# Redesigning a nanobody against a Flavobacteriaceae 8-oxo-dGTP diphosphatase

Target sequence: MINVVCGIIYKGDRIFIARRKAGKSMAGKWEFPGGKVERGESEEMALKRELLEELGMLVTVKNKLGSNVHAYKDFKINLVAYKCDFVNASFKLTDHDRFEWVTPKELLNYDLTAADIPLVELFV

Starting nanobody: QVQLQESGGGSVQAGGSLRLSCVASGSGATILSTDWYRQAPGKQRELVAGITSGGDTNYGDFVKGRFTISRDNAKNTVYLQMDSLKPEDTAVYYCAAVYEFPGEPLKQYWGHGTQVTVSS

Here is the predicted structure of the unmutated complex.
């Protein structure tokens, strides 16, 4: 089972989502950004690192909101969500081709990855 | 060139206090945040405290009010005041900062670490 973190990133009352670019798994799907927890780092450290690497984004990582185990055909992920406050970003995207700041009400209008859909319950 | 230098580590008895300092240098850059992390042998590196340029602070759950992060802009220094130290606080403490250079993506930089040892 692979440990993955993601950020529920607030700027005011809006939440950040990003669309996966062509050539990546689940291209065209929207997600709460994050990534794998690497050996020797905490979940919060991994999340901060991944957001800097993927988006050029600085956040303050706040509290854990919960987790969801999601099964794919050949493996499972433990997806852990953290509340984050947006601080700054260069928005230099490596894995995404679009992003939006949306209200929680608007989230279900987006084609979110299957793993991320259950996370909406943790903060809506 | 960006450099972060930690100081103030050392040995102390349980219940004692230490103040760590992180002095940042680098021309042409703005510091957006400074964090303290720690790593004990065989443990994951974990967040202790962070402070943004706007003054917002955050703390790891284990801190429970014992540590205070602060910033002195005139000295370009971030402090970690550690009170009521416990043997479990024994670790190497690292300073990390996120810098903004004009026209470049945000980057995180790390210091070399300073050892804190708390004896019972």
């Amino acid at each position: 089972m692979i440990n993955v973190v993601c950020g529920i990133i607030y700027k005011g009352d809006r939440i950040f989502i990003a669309r996966r670019k062509a050539g990546k798994s689940m291209a065209g799907k929207w997600e709460f950004p994050g990534g794998k927890v690497e050996r020797g780092e905490s979940e919060e450290m991994a999340l901060k690192r991944e957001l800097l690497e993927e988006l050029g984004m600085l956040v303050t990582v706040k509290n854990k909101l919960g987790s969801n185990v999601h099964a794919y055909k050949d493996f499972k992920i433990n997806l852990v969500a953290y509340k984050c406050d947006f601080v700054n970003a260069s928005f230099k995207l490596t894995d995404h081709d679009r992003f939006e700041w949306v209200t929680p009400k608007e989230l279900l209008n987006y084609d979110l990855t299957a793993a991320d859909i259950p996370l909406v319950e943790l903060f809506v | 060139q960006v450099q972060l230098q930690e100081s103030g580590g050392g040995s102390v008895q349980a219940g004692g206090s230490l103040r760590l300092s992180c002095v940042a240098s680098g021309s042409g850059a703005t510091i957006l945040s400074t964090d303290w992390y720690r790593q004990a042998p065989g443990k994951q590196r974990e967040l202790v405290a962070g402070i943004t340029s706007g003054g917002d602070t955050n703390y790891g759950d284990f801190v429970k009010g014992r540590f205070t992060i602060s910033r002195d802009n005139a000295k370009n220094t971030v402090y970690l005041q550690m009170d009521s130290l416990k043997p479990e606080d024994t670790a190497v403490y690292y300073c990390a900062a996120v810098y903004e250079f004009p026209g470049e993506p945000l980057k995180q930089y790390w210091g070399h670490g300073t050892q804190v040892t708390v004896s019972s």

Residues are numbered sequentially along each chain, without an antibody numbering scheme. All structures and binding changes here are computational predictions, not experimental observations.

The site on this 8-oxo-dGTP diphosphatase includes a helix bearing E44, M45, K48 and L52, strand segments M57 to K62 and V87 to A89, and adjoining loops. The starting nanobody rests framework Y37, R45 and W110 on target M45, while D35 in CDR1 forms a salt bridge with target K48. CDR1 and CDR3 cover the target's L52 and L58, and CDR2 reaches its T60 and V87. Each step modifies the best design so far and is compared with it.

## Step 1: T52V + N58L + P105M + L106V

This combination underperforms badly in silico, yielding no reliable binding pose. In the starting nanobody, T52 and N58 touch target V87 and T60, while P105 meets target K92 and L106 lies against target N88 and A89. CDR2 and CDR3 change together, so the loss cannot be traced to either.

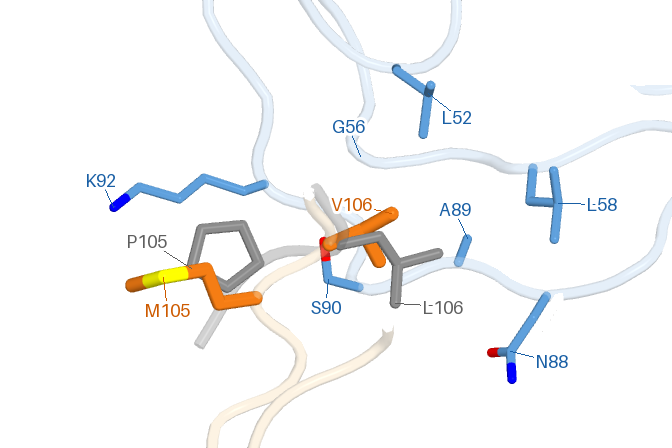
Binder L106V + P105M overlaid on the earlier pose near target N88, A89 and K92, with old side chains gray, new ones orange and target residues blue. Here and below, any dashes link polar atoms that lie close in one sampled model; the text counts only contacts that most of the models share.

## Step 2: S33F + N58A

The pair is predicted to be very damaging, and the complex cannot be modelled with confidence. Binder S33 sits against target L58, where a phenyl ring may not fit, and alanine may be too short to keep position 58's contact with target T60. The starting design stays.

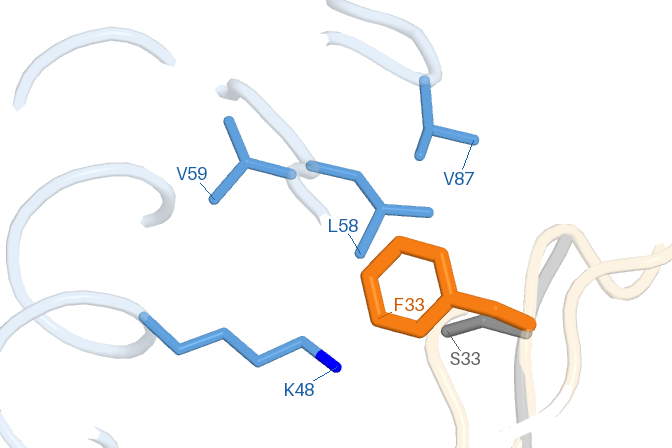
Binder S33F overlaid on the earlier pose near target K48 and L58.

## Step 3: Y99F + E104G + Q108M

These CDR3 substitutions come out ahead in the prediction and are all carried forward. Binder Q108 touched target L52; methionine keeps that contact and extends to target K48, and binder L106 now reaches L52 too. A flexible, nonpolar side chain plausibly suits a surface of leucine and lysine's hydrocarbon stem. Position 99 still has no lasting contact and position 104 only grazes target S90, but their contributions cannot be excluded.

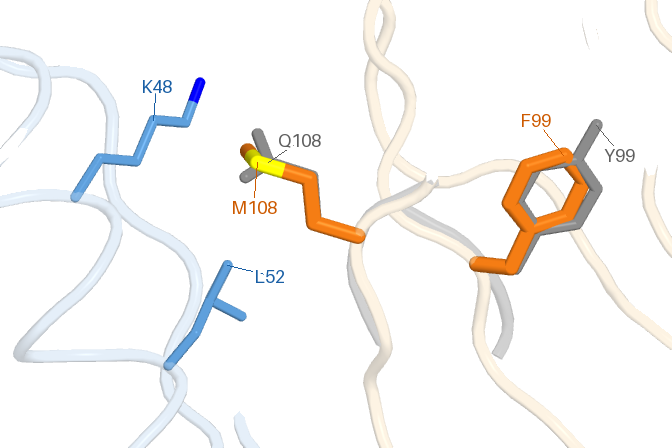
Binder Q108M + Y99F with target K48 and L52.

## Step 4: E100D + G103K + G104S + L106V

The variant falls far behind in the prediction and has no dependable pose. Of these binder positions, only L106 was substantially engaged, against target L52, G56 and A89. Valine shortens its reach, and replacing both glycines may also restrict the shape of CDR3.

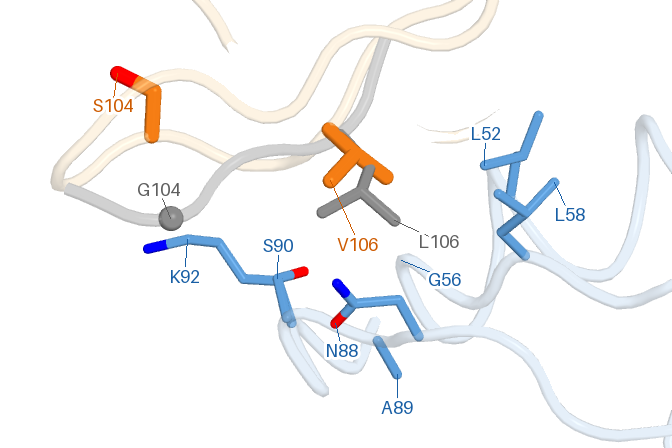
Binder L106V + G104S overlaid on the earlier pose near target L52, A89 and S90.

## Step 5: L32G + S33R + G104D + P105L

The model finds this set highly damaging and cannot place the nanobody reliably. Glycine removes the binder side chain that covered target L58 and N88. Next door, arginine brings bulk and positive charge near target L58 and K48. Either could matter, as could the CDR3 changes.

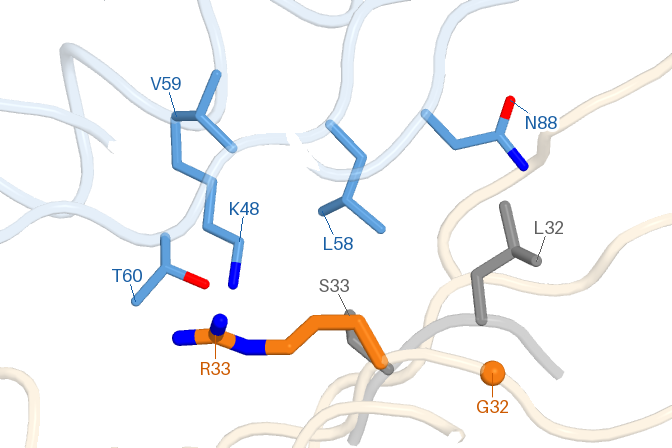
Binder S33R + L32G overlaid on the earlier pose near target K48, L58 and N88.

## Step 6: N58V + E100K

This pair outperforms the best design so far in silico and replaces it. Binder V58 lies against target T60 as asparagine did, perhaps matching the threonine's methyl group better. Where binder E100 only brushed target N88, lysine forms a hydrogen bond with it. Binder L106 also gains contact with target L58. The benefit belongs to the pair, since neither substitution is tested alone.

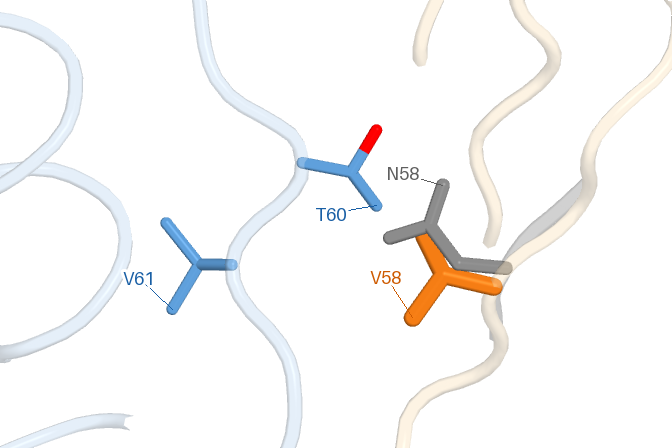
Binder N58V with target T60 and V61.

## Step 7: T57Q + V98S + M108V

Predicted binding drops sharply, with no credible pose. Binder T57 only skimmed target K62, but V98 covered target L52 and L58, and M108 spanned target K48 and L52. A polar serine and a shorter valine probably leave this greasy patch poorly covered.

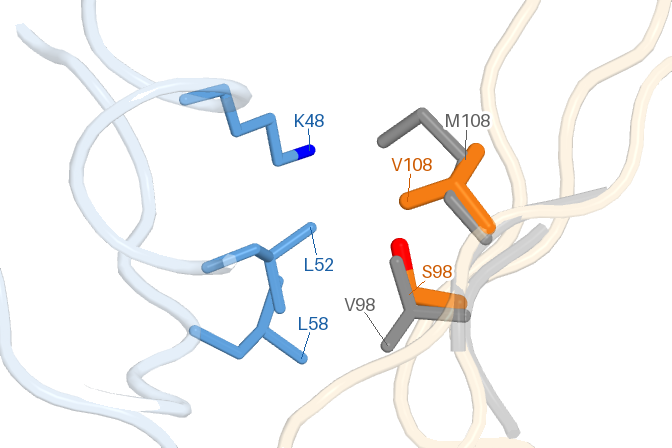
Binder M108V + V98S overlaid on the earlier pose near target K48, L52 and L58.

## Step 8: T52S + T57N + K100N + L106F

These substitutions underperform by a wide margin in silico, and the pose becomes uncertain. The two CDR2 threonines made only light contacts. More is at stake in CDR3: asparagine may not reach target N88 as lysine did, and a rigid ring replaces the leucine nestled among target L52, L58, N88 and A89.

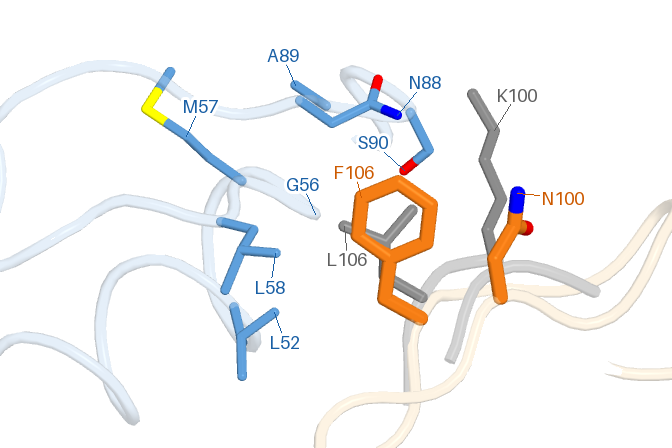
Binder L106F + K100N with target L52, L58, N88 and A89.

## Step 9: D35E + V98I + M108L

The set is predicted to be severely damaging, leaving no well-defined complex. Each substitution preserves chemical character while altering shape. Glutamate lengthens the binder's side of the salt bridge to target K48, and isoleucine and leucine change the packing around target L52. Geometry may therefore matter as much as residue class.

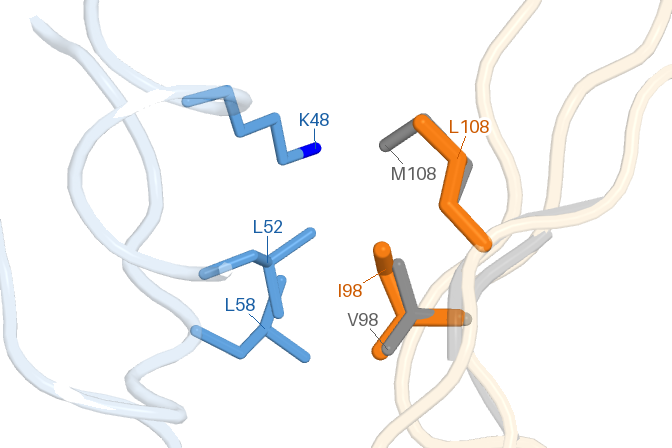
Binder V98I + M108L overlaid on the earlier pose near target K48, L52 and L58.

## Step 10: T52A + V58T

This pair comes out behind in the prediction and is dropped. Binder A52, like threonine, only grazes target T60 and V87. Binder T58 still meets target T60 and adds a hydrogen bond to the backbone of target V61, while binder L106 loses contact with target A89. The contacts do not fully explain the decline, but an extra hydrogen bond clearly need not improve a design.

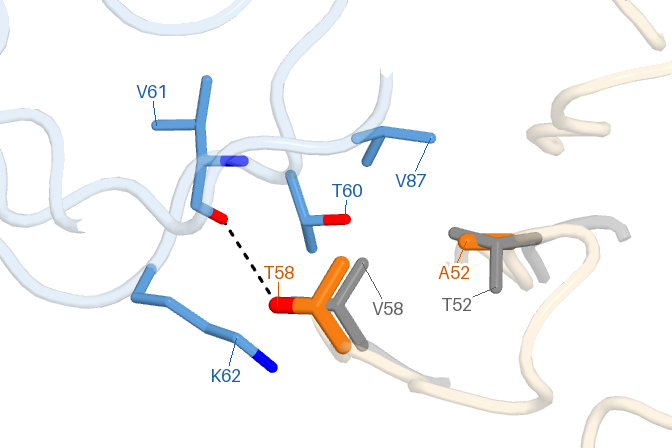
Binder V58T + T52A with target T60, V61 and V87.

## Step 11: S33V + V98L + K100I + L106I

The variant underperforms heavily in silico and lacks a trustworthy pose. Isoleucine at binder position 100 cannot make lysine's hydrogen bond to target N88. The other substitutions all reshape side chains bordering target L58, so added hydrophobicity may come at the cost of fit.

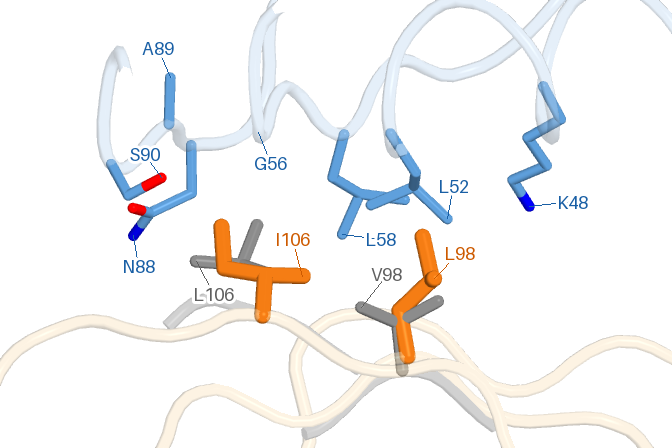
Binder L106I + V98L overlaid on the earlier pose near target L52, L58 and N88.

## Step 12: P105W + L106V

Together these come out far behind in the prediction, with no settled binding mode. Binder P105 had no persistent target contact here, although proline may help shape the loop. L106 touched target L52, L58, N88 and A89. Every variant with valine there has fared poorly, which suggests it is too short, though it is never tested alone.

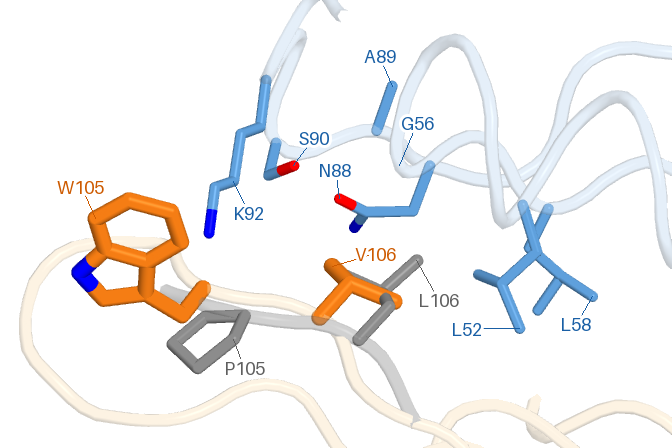
Binder L106V + P105W with target L52, L58, A89 and K92.

## Step 13: V98L + P105E + L106W

The prediction is strongly unfavorable, and no convincing pose emerges. Binder positions 98 and 106 both faced target L52 and L58, so enlarging them together may crowd the same surface. The effect of glutamate at the noncontacting position 105 cannot be separated out.

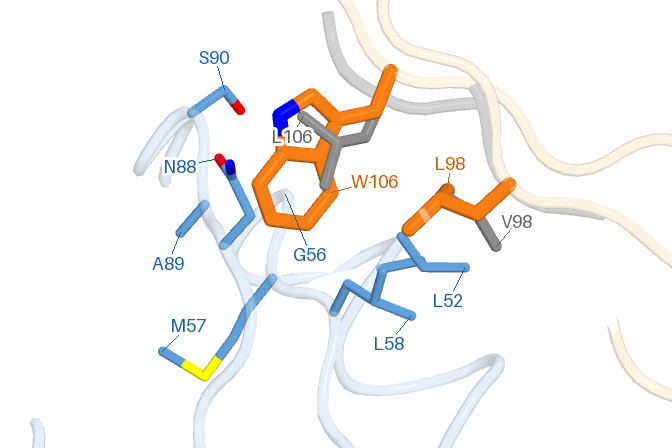
Binder L106W + V98L overlaid on the earlier pose near target L52 and L58.

## Step 14: S53N + G54S + V98Y + P105R

This combination is predicted to be advantageous and becomes the best design so far. Binder Y98 retains valine's contacts with target L52 and L58 and adds target K48. A flat ring may cover the leucines and lysine stem in a way that branched side chains do not. Positions 53, 54 and 105 make no stable contact before or after, but could act through loop shape.

The framework contacts also shift. Binder Y37 now packs against and hydrogen-bonds to target E44, while binder D35 comes close to that same negative charge. Binder Q44 loses contact with target G40, and binder R45 loses its backbone-to-backbone hydrogen bonds with target G40 and S42.

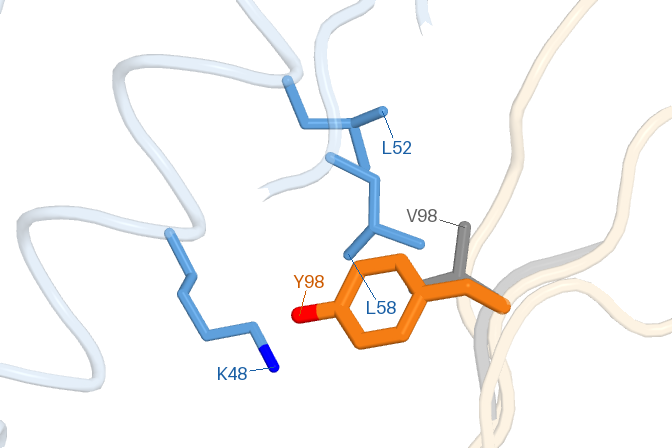
Binder V98Y with target K48, L52 and L58.

## Step 15: L32T + S33H + D35N + L106M

These changes are predicted to be very damaging, and the nanobody has no secure placement. Neutralizing binder D35 should ease repulsion from target E44, but sacrifices the salt bridge with target K48. Threonine also offers less nonpolar surface to target L58, histidine adds bulk nearby, and methionine alters the contact with target N88, A89 and S90.

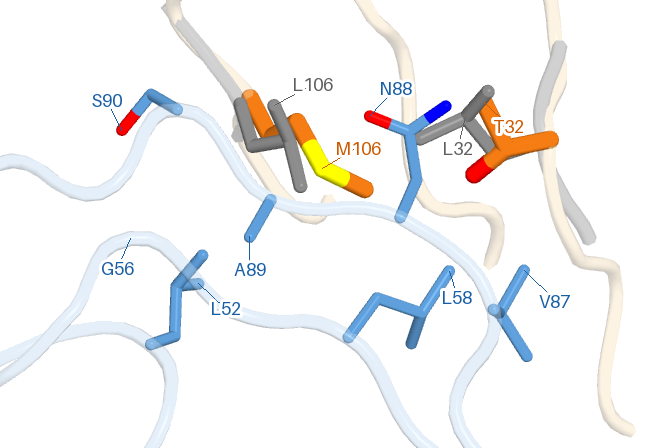
Binder L106M + L32T overlaid on the earlier pose near target L58, N88 and A89.

## Step 16: Y98D + L106D

The double substitution underperforms drastically in silico, with no reliable pose. Binder Y98 covered target K48, L52 and L58, and L106 rested on target N88 to S90. Aspartates give up that packing and would be costly to bury, probably outweighing any attraction to K48.

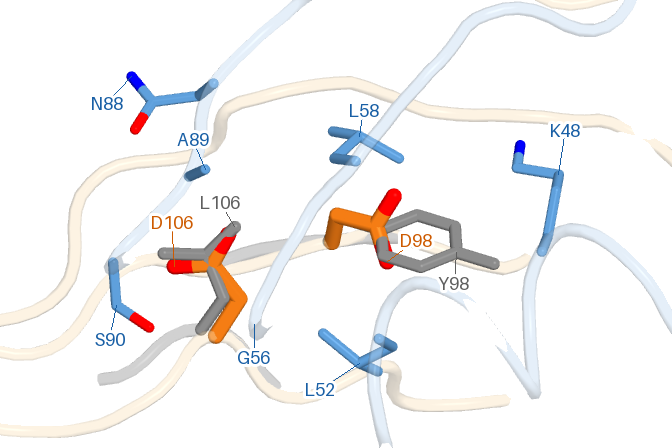
Binder L106D + Y98D overlaid on the earlier pose near target K48, L52 and A89.

## Step 17: S33L + Y98E + K100L + G104H

This variant also finishes far behind in the prediction, its pose unresolved. Glutamate replaces the binder's ring with a charge beside target L52 and L58, and leucine at 100 forfeits the hydrogen bond to target N88. Positions 33 and 104, previously in only glancing contact, both grow larger.

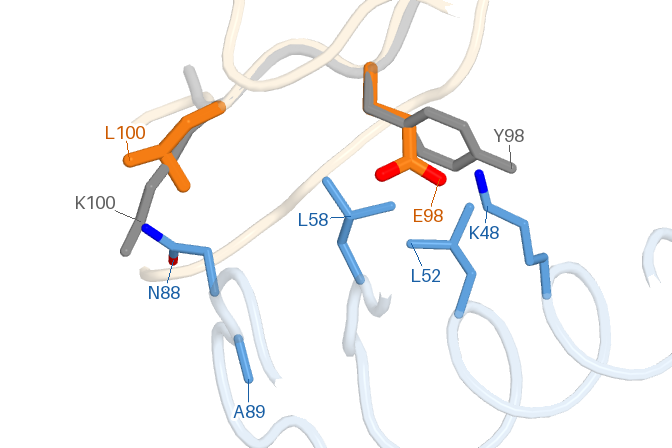
Binder Y98E + K100L overlaid on the earlier pose near target K48, L52, L58 and N88.

## The resulting design

The best design overall comes from step 14 and carries S53N + G54S + N58V + V98Y + Y99F + E100K + E104G + P105R + Q108M. It far outperforms the starting nanobody in silico, with a confidently modelled interface.

Final sequence: QVQLQESGGGSVQAGGSLRLSCVASGSGATILSTDWYRQAPGKQRELVAGITNSGDTVYGDFVKGRFTISRDNAKNTVYLQMDSLKPEDTAVYYCAAYFKFPGGRLKMYWGHGTQVTVSS

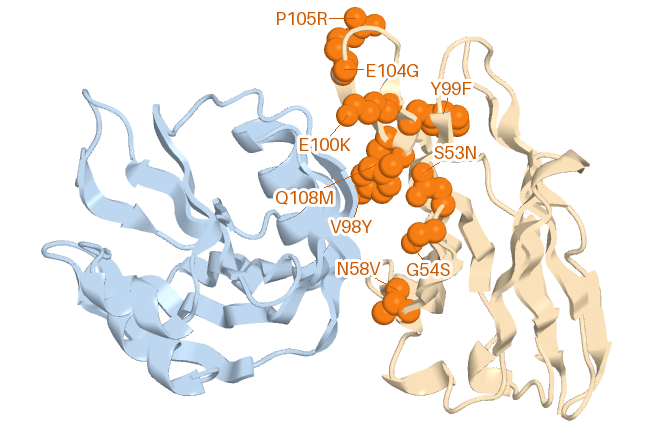
The whole final complex, with the target pale blue, the binder pale orange and side chains that differ from the start as orange spheres.

## What this target wants from a binder

The predictions favor well-fitted nonpolar cover for target L52, L58 and the stem of K48, supplied by binder Y98 and L32. They favor leucine at binder position 106, against target N88 to S90, and compact side chains in CDR2: V58 on target T60 and T52 on target V87. Binder M108 arrives with an improvement but is not among the final contacts, so its role is less certain.

The favored polar partners are binder D35 for target K48 and binder K100 for target N88. In the framework, Y37, R45 and W110 cover target M45, Y37 and L47 meet target E44, and Q44 hydrogen-bonds to the backbone of target E41.

The predictions argue against replacing binder L106, L32 or D35, enlarging S33, or putting serine or an acidic residue at 98. Isoleucine and leucine at 98 also appear only in variants that fall behind. Because every step combines substitutions, these are patterns across designs, and no single residue's effect is isolated.